# Nanobody replacements at the surface of a phage crossover junction endodeoxyribonuclease

The surface this nanobody covers is made of one face of a helix, its carboxy-terminal end, and the neighbouring strands and loops. It belongs to a crossover junction endodeoxyribonuclease from an unclassified Caudoviricetes phage, and the sequence shown may be a single domain of that protein.

Target sequence: MTIEFTVPYPVRKSAWTKRYGFNAYWAGKKPCVRAADARDLEALVRLCLRQQGIPVRLFEKPVTISFWHNTRMDIDNHAAIEKMTVDAIKGWLLRNDDRRHYREKHSFFHDENYMRVVISDEA

Starting nanobody: EVQLQASGGGLVQAGGSLRLSCAASRSISEILAMGWYRQAPGKQRELVASIFQNGLTFYPDSVKGRFAISRDNAENTVYLQMNSLKPEDTAVYYCNTYVNVTEEFWGQGTQVTVSS

Every structure and outcome here is a computed view of the interface, not a laboratory measurement. Residues are numbered sequentially along each chain, not by an antibody scheme. Each mutant is built on, and compared with, the working design, meaning the best one so far.

## p.Phe52Pro

Binder Phe52, in CDR2, rests against target Pro8, Cys48 and Gln51. The predicted outcome of p.Phe52Pro is a large loss of binding. The mutant cannot be placed reliably on the target. Proline probably fails to span the gap between strand and helix as the aromatic ring does, and may also distort CDR2. The starting design stays.

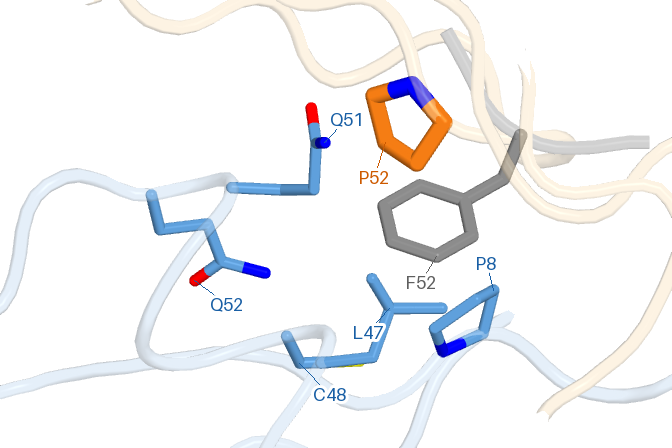
The p.Phe52Pro site near target Pro8, Cys48 and Gln51, with the old side chain gray, the new one orange and target residues blue. The close-ups each come from a single predicted structure, whose polar contacts are dashed; the discussion ignores those that don't recur across predictions.

## p.Phe58Tyr

Binder Phe58, also in CDR2, lies against target Gln51 and Gln52 at the end of the helix. For predicted binding, p.Phe58Tyr is inconsequential. Tyr58 touches target Gln52 and Gly53 and forms a hydrogen bond to the Gln52 backbone. That bond may merely replace one to water, leaving either ring about equally suitable. Phe58 is retained.

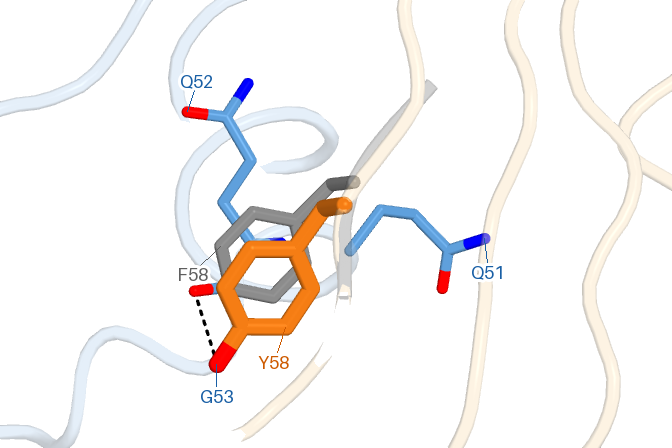
The p.Phe58Tyr site beside target Gln51, Gln52 and Gly53.

## p.Leu32Tyr/p.Gln53Ile

Binder Leu32, in CDR1, touches target Leu47, while binder Gln53, in CDR2, touches target Val11. Modelling suggests that p.Leu32Tyr/p.Gln53Ile enhances recognition of the target.

Tyr32 reaches target Pro8, Leu44, Leu47 and Cys48 and forms a hydrogen bond to the Pro8 backbone. Ile53 keeps the Val11 contact with a wholly nonpolar side chain. Binder Asn54 trades its bond to the target Tyr9 backbone for contact with Pro8. Tyrosine seems well suited to a hydrophobic patch with an accessible backbone group, but the two replacements cannot be credited separately. Both enter the working design.

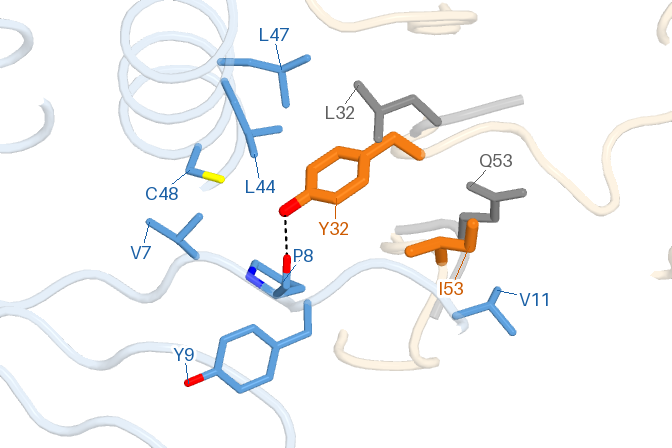
The p.Leu32Tyr/p.Gln53Ile sites with target Pro8, Val11, Leu44, Leu47 and Cys48.

## p.Leu56Gly/p.Phe58Val

In CDR2 of the working design, Leu56 meets target Tyr114, and Phe58 covers target Gln52 and Gly53. The p.Leu56Gly/p.Phe58Val mutant is expected to reduce binding.

The nanobody shifts on the target. Gly56 only grazes the stretch from target Pro8 to Val11, and Val58 moves onto Pro8. Binder Phe52 gains contact with the helix, but Tyr32 loses its backbone bond and its contacts with target Pro8 and Leu44. Removing this much bulk probably lets the binder settle into a poorer position. Neither replacement is kept.

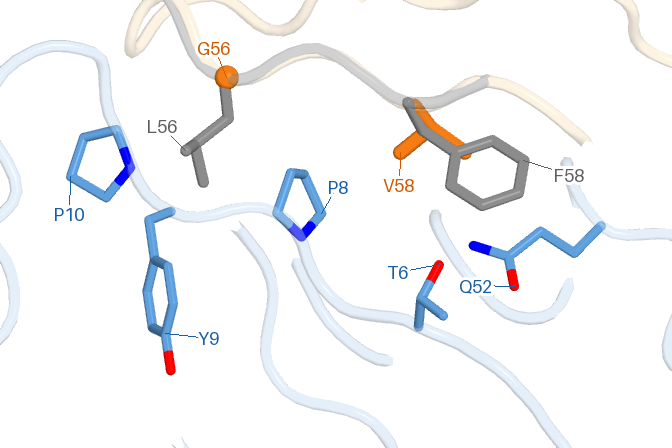
The p.Leu56Gly/p.Phe58Val sites near target Pro8, Tyr9, Pro10 and Gln52, with the old binder laid onto the new pose.

## p.Tyr32Ile/p.Val101Leu

Binder Tyr32 bridges target Pro8 and the helix, and Val101, in CDR3, sits on target Asp40, Ala43 and Leu44. For the p.Tyr32Ile/p.Val101Leu mutant, the modelled interface binds worse.

Leu101 keeps the partners valine had, whereas Ile32 reaches only target Leu47 and has no hydroxyl to offer the Pro8 backbone. The shorter reach at position 32 is the likelier cause, although the pair does not isolate it. The working design is unchanged.

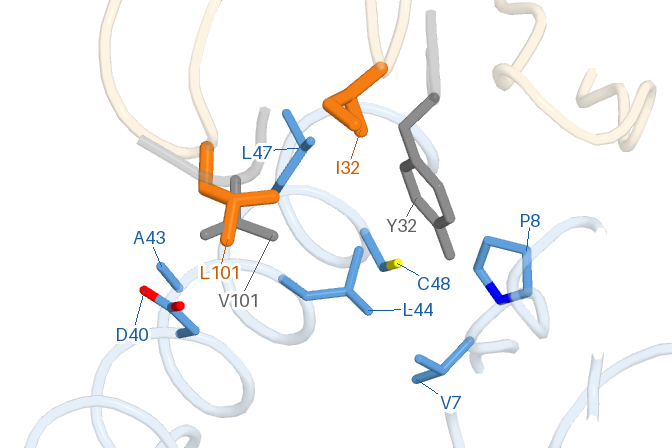
The p.Tyr32Ile/p.Val101Leu sites with target Pro8, Asp40, Ala43, Leu44 and Leu47.

## p.Phe52Ile/p.Phe58Tyr

Binder Phe52 now contacts target Pro8, Gln51 and Gln52, with Phe58 alongside on target Gln52 and Gly53. Against the working design, p.Phe52Ile/p.Phe58Tyr is predicted to make a much poorer binder.

No dependable binding position emerges. Because Tyr58 alone is neutral in the starting design, suspicion falls on Ile52. Together with the proline result, this suggests that the position needs a broad ring and that nonpolar character is not enough. Both phenylalanines stay.

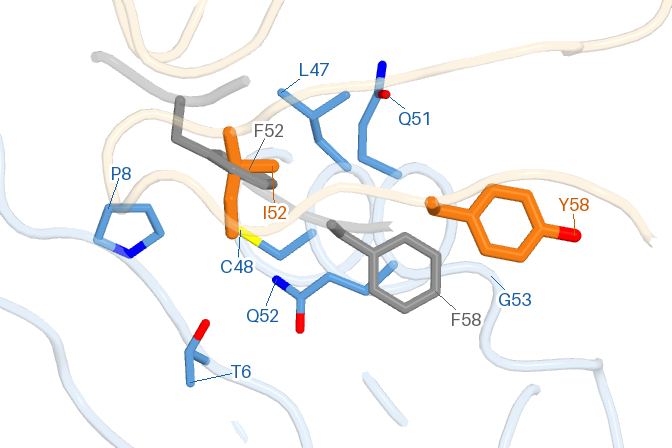
The p.Phe52Ile/p.Phe58Tyr sites near target Pro8, Gln51, Gln52 and Gly53.

## p.Tyr32Arg/p.Val101Ile

Binder Tyr32 occupies the patch formed by target Pro8, Leu44, Leu47 and Cys48, and Val101 touches target Asp40, Ala43 and Leu44. The computed outcome of p.Tyr32Arg/p.Val101Ile is a severe loss of binding.

The arrangement of the complex becomes uncertain. Arginine would bring a charge into a nonpolar patch, which seems more disruptive than lengthening valine to isoleucine, though either could contribute. The pair is dropped.

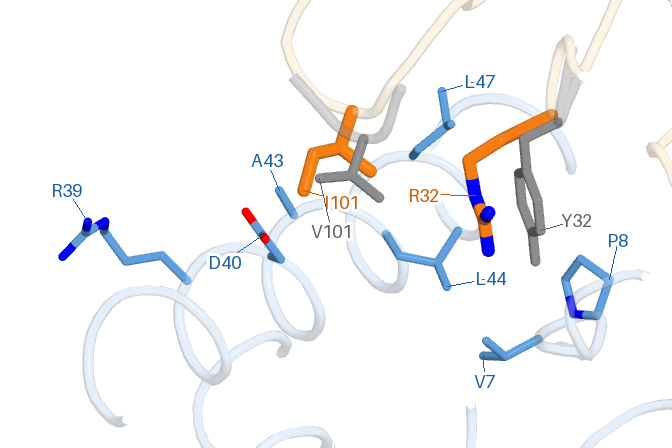
The p.Tyr32Arg/p.Val101Ile sites near target Pro8, Asp40, Ala43, Leu44 and Leu47.

## p.Val101Pro

Binder Val101 holds this part of CDR3 against target Asp40, Ala43 and Leu44. For predicted binding, p.Val101Pro is beneficial.

Pro101 keeps Ala43 and Leu44 and gives up Asp40, so added contact does not explain the gain. Proline may stiffen the loop in a suitable shape while still presenting a compact nonpolar surface to the helix. It joins the working design.

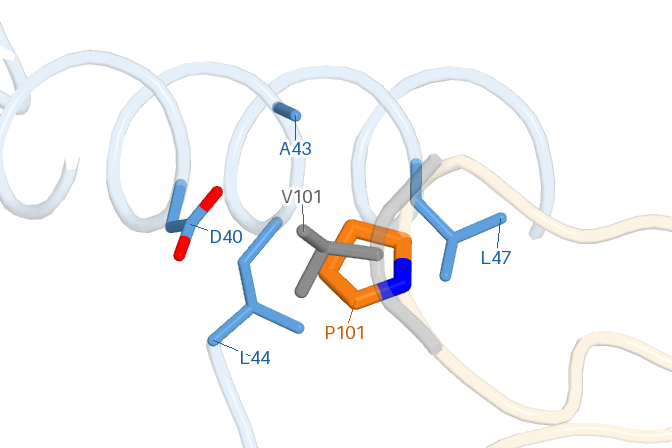
The p.Val101Pro site against target Asp40, Ala43, Leu44 and Leu47.

## p.Met34Tyr

Binder Met34, in CDR1, has only marginal contact with target Gln51. Modelling suggests that p.Met34Tyr greatly hinders recognition of the target.

Tyr34 is no more engaged than methionine. Binder Tyr32 loses contact with target Pro8 and Cys48, and binder Ser50 loses a hydrogen bond to target Gln51. A salt bridge from binder Glu104 to target Arg50 appears but does not compensate. Position 34 usually faces a nanobody's core, so a bulky ring there may displace the binding loops. Met34 stays.

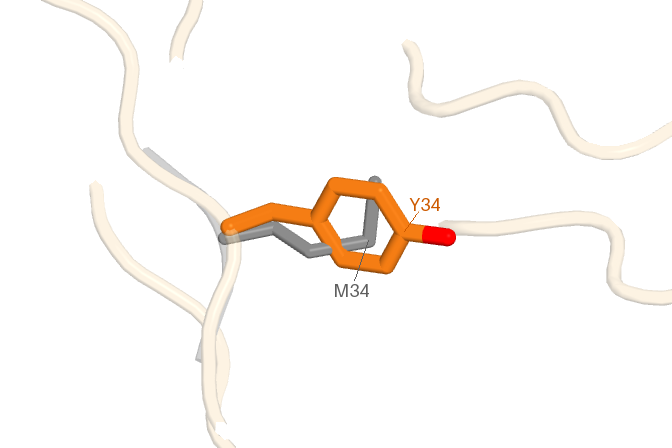
The p.Met34Tyr site, with no target residue close enough to be drawn.

## p.Phe58Gly

Binder Phe58 covers target Gln52 and Gly53. The p.Phe58Gly mutant is expected to reduce binding sharply.

Gly58 makes no lasting contact with the target, and binder Ser50 loses a hydrogen bond to target Gln51. The ring probably both covers the helix end and steadies its CDR2 neighbours, which fits the tolerance of tyrosine and the poorer showing of the mutant containing valine. Phe58 remains.

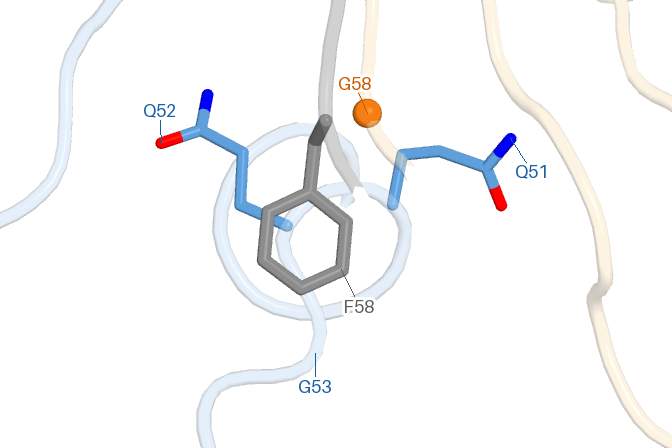
The p.Phe58Gly site beside target Gln51, Gln52 and Gly53.

## p.Asn96Tyr/p.Tyr98Leu

In CDR3, binder Asn96 only brushes target Gln51, while Tyr98 lies against target Leu47 and Gln51 and forms a hydrogen bond to the latter. For the p.Asn96Tyr/p.Tyr98Leu mutant, the modelled interface binds worse.

Tyr96 takes over hydrogen bonding to Gln51, Leu98 still touches both partners, and binder Glu104 pairs with target Arg50. These contacts do not account for the loss. Leucine may cover the helix less well, or Tyr96 may crowd the site. Neither is carried forward.

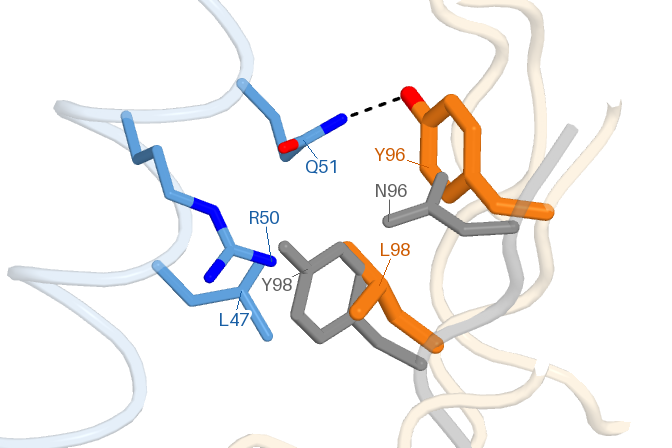
The p.Asn96Tyr/p.Tyr98Leu sites with target Leu47, Arg50 and Gln51.

## p.Ser50Asn/p.Asn54Ser

In CDR2, binder Ser50 forms hydrogen bonds to both the backbone and side chain of target Gln51. Binder Asn54 touches target Pro8 and bonds to the target Asn113 backbone. Against the working design, p.Ser50Asn/p.Asn54Ser is predicted to make a poorer binder.

Asn50 keeps a side-chain bond to Gln51 but loses the backbone bond, and Ser54 hardly reaches Pro8 or Asn113. Both backbone bonds probably depend on side-chain length, and either loss could matter. The original residues stay.

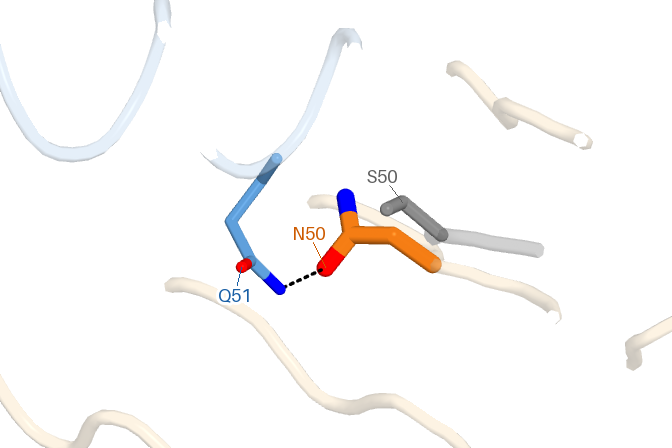
The p.Ser50Asn site beside target Gln51.

## p.Leu56Val/p.Tyr98Lys

Binder Leu56 now just skims target Thr6 and Pro8, and Tyr98 lies on target Leu47 and Gln51, hydrogen bonding to Gln51. The predicted outcome of p.Leu56Val/p.Tyr98Lys is a large loss of binding.

Val56 touches target Tyr114, and Lys98 reproduces the tyrosine's contacts, including the bond, so the contacts leave the result unexplained. A flexible, positive side chain may be ill suited to sitting on target Leu47 near Arg50, but Val56 cannot be excluded. The working design stands.

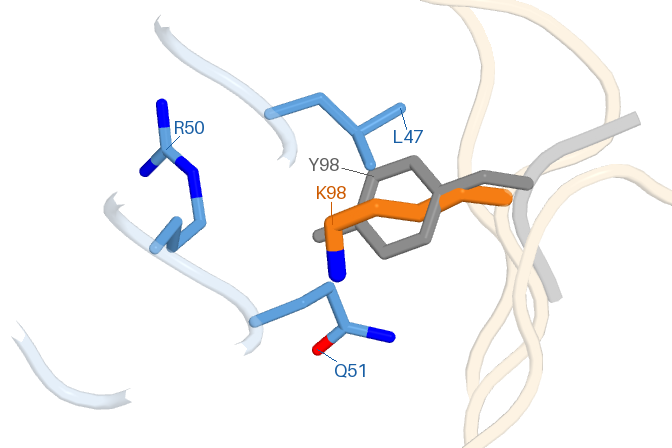
The p.Tyr98Lys site with target Leu47, Arg50 and Gln51.

## p.Ile53Phe

Binder Ile53 rests on target Val11. For predicted binding, p.Ile53Phe is very harmful.

Phe53 spreads over target Pro8, Tyr9, Pro10 and Val11. However, binder Tyr32 loses target Pro8 and Cys48, and binder Ser50 loses a bond to target Gln51. The larger ring seems to win peripheral contact by disturbing the centre of the interface. Ile53 is kept.

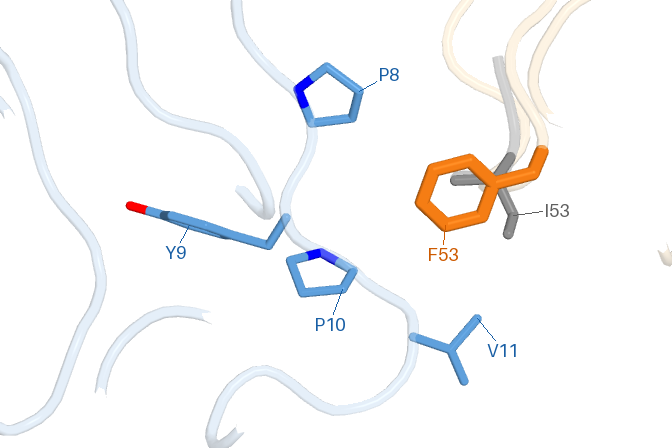
The p.Ile53Phe site along target Pro8, Tyr9, Pro10 and Val11.

## p.Met34Pro/p.Gly35Pro

Binder Met34 and Gly35, at the end of CDR1, both have only faint contact with target Gln51. Modelling suggests that p.Met34Pro/p.Gly35Pro severely hinders recognition of the target.

The mutant finds no convincing position on the target. Consecutive prolines remove backbone hydrogen bond donors and probably deform the strand that supports Tyr32. They are not adopted.

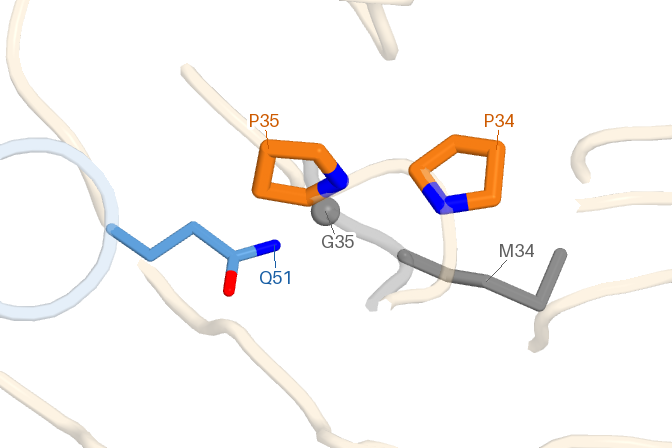
The p.Met34Pro/p.Gly35Pro sites near target Gln51.

## p.Ser50Leu/p.Asn54Asp

Binder Ser50 is hydrogen bonded to target Gln51, while Asn54 touches target Pro8 and bonds to the target Asn113 backbone. The p.Ser50Leu/p.Asn54Asp mutant is expected to reduce binding drastically.

Its placement is too uncertain to yield contacts. Leucine adds bulk and has no polar side-chain group, and aspartate exchanges an amide donor for a negative charge. Either could undo the bonding lost in the other mutant at these positions. Ser50 and Asn54 remain.

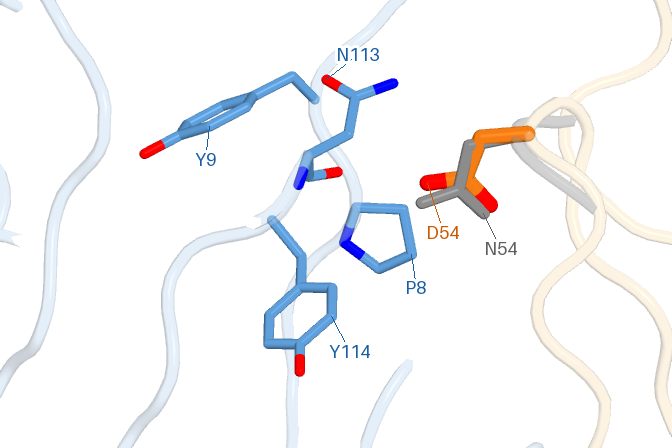
The p.Asn54Asp site near target Pro8, Tyr9, Asn113 and Tyr114, with the mutant laid onto the earlier design's pose.

## p.Thr102Tyr/p.Glu103Arg

In CDR3, binder Thr102 only just reaches target Ala43, and Glu103 has no persistent target contact. For the p.Thr102Tyr/p.Glu103Arg mutant, the modelled interface binds better.

Tyr102 lies against target Asp40 and Ala43 and forms a hydrogen bond to Asp40, while Arg103 remains unengaged. The tyrosine plausibly extends the interface along the helix, but an indirect effect of the charge reversal is also possible. Both enter the working design.

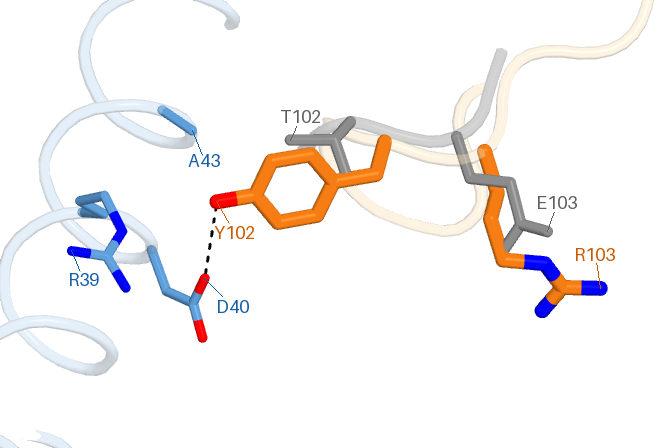
The p.Thr102Tyr/p.Glu103Arg sites near target Arg39, Asp40 and Ala43.

## The best design and what the target asks of a binder

The best design overall carries p.Leu32Tyr/p.Gln53Ile/p.Val101Pro/p.Thr102Tyr/p.Glu103Arg. It is predicted to bind far better than the starting nanobody, and its interface is modelled with confidence.

Final sequence: EVQLQASGGGLVQAGGSLRLSCAASRSISEIYAMGWYRQAPGKQRELVASIFINGLTFYPDSVKGRFAISRDNAENTVYLQMNSLKPEDTAVYYCNTYVNPYREFWGQGTQVTVSS

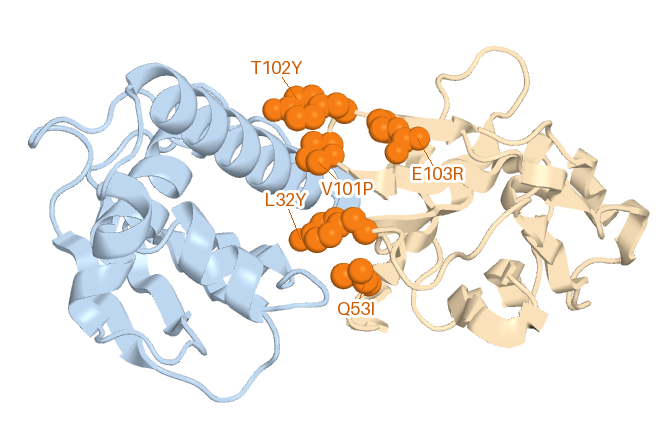
The whole final complex, with the target pale blue, the binder pale orange and the side chains that differ from the start as orange spheres.

The predictions favor aromatic cover for the region where the target's helix meets Pro8. Binder position 32 suits tyrosine, which fills the patch of target Pro8, Leu44, Leu47 and Cys48 while bonding to the backbone. Position 52 suits phenylalanine, and position 58 appears to take phenylalanine or tyrosine over the helix end.

Target Gln51 is the polar centre. The favored arrangement surrounds it with binder Ser50, framework Tyr37 and Leu47, and Tyr98. At the edges, the predictions favor a moderately sized side chain such as Ile53 on target Val11, an amide at 54 for the target Asn113 backbone, proline at 101 on target Ala43 and Leu44, and tyrosine at 102 toward target Asp40. The value of binder Arg103 is unresolved.

They disfavor shrinking the rings at 52 and 58, placing a bulky ring at 34 or 53, and putting prolines at 34 and 35. Evidence from paired replacements also argues against positive charge at 32 or 98 and against altering Ser50 and Asn54. Extra contacts, including a salt bridge to target Arg50, are not predicted to make up for a weakened hold on target Pro8 and Gln51.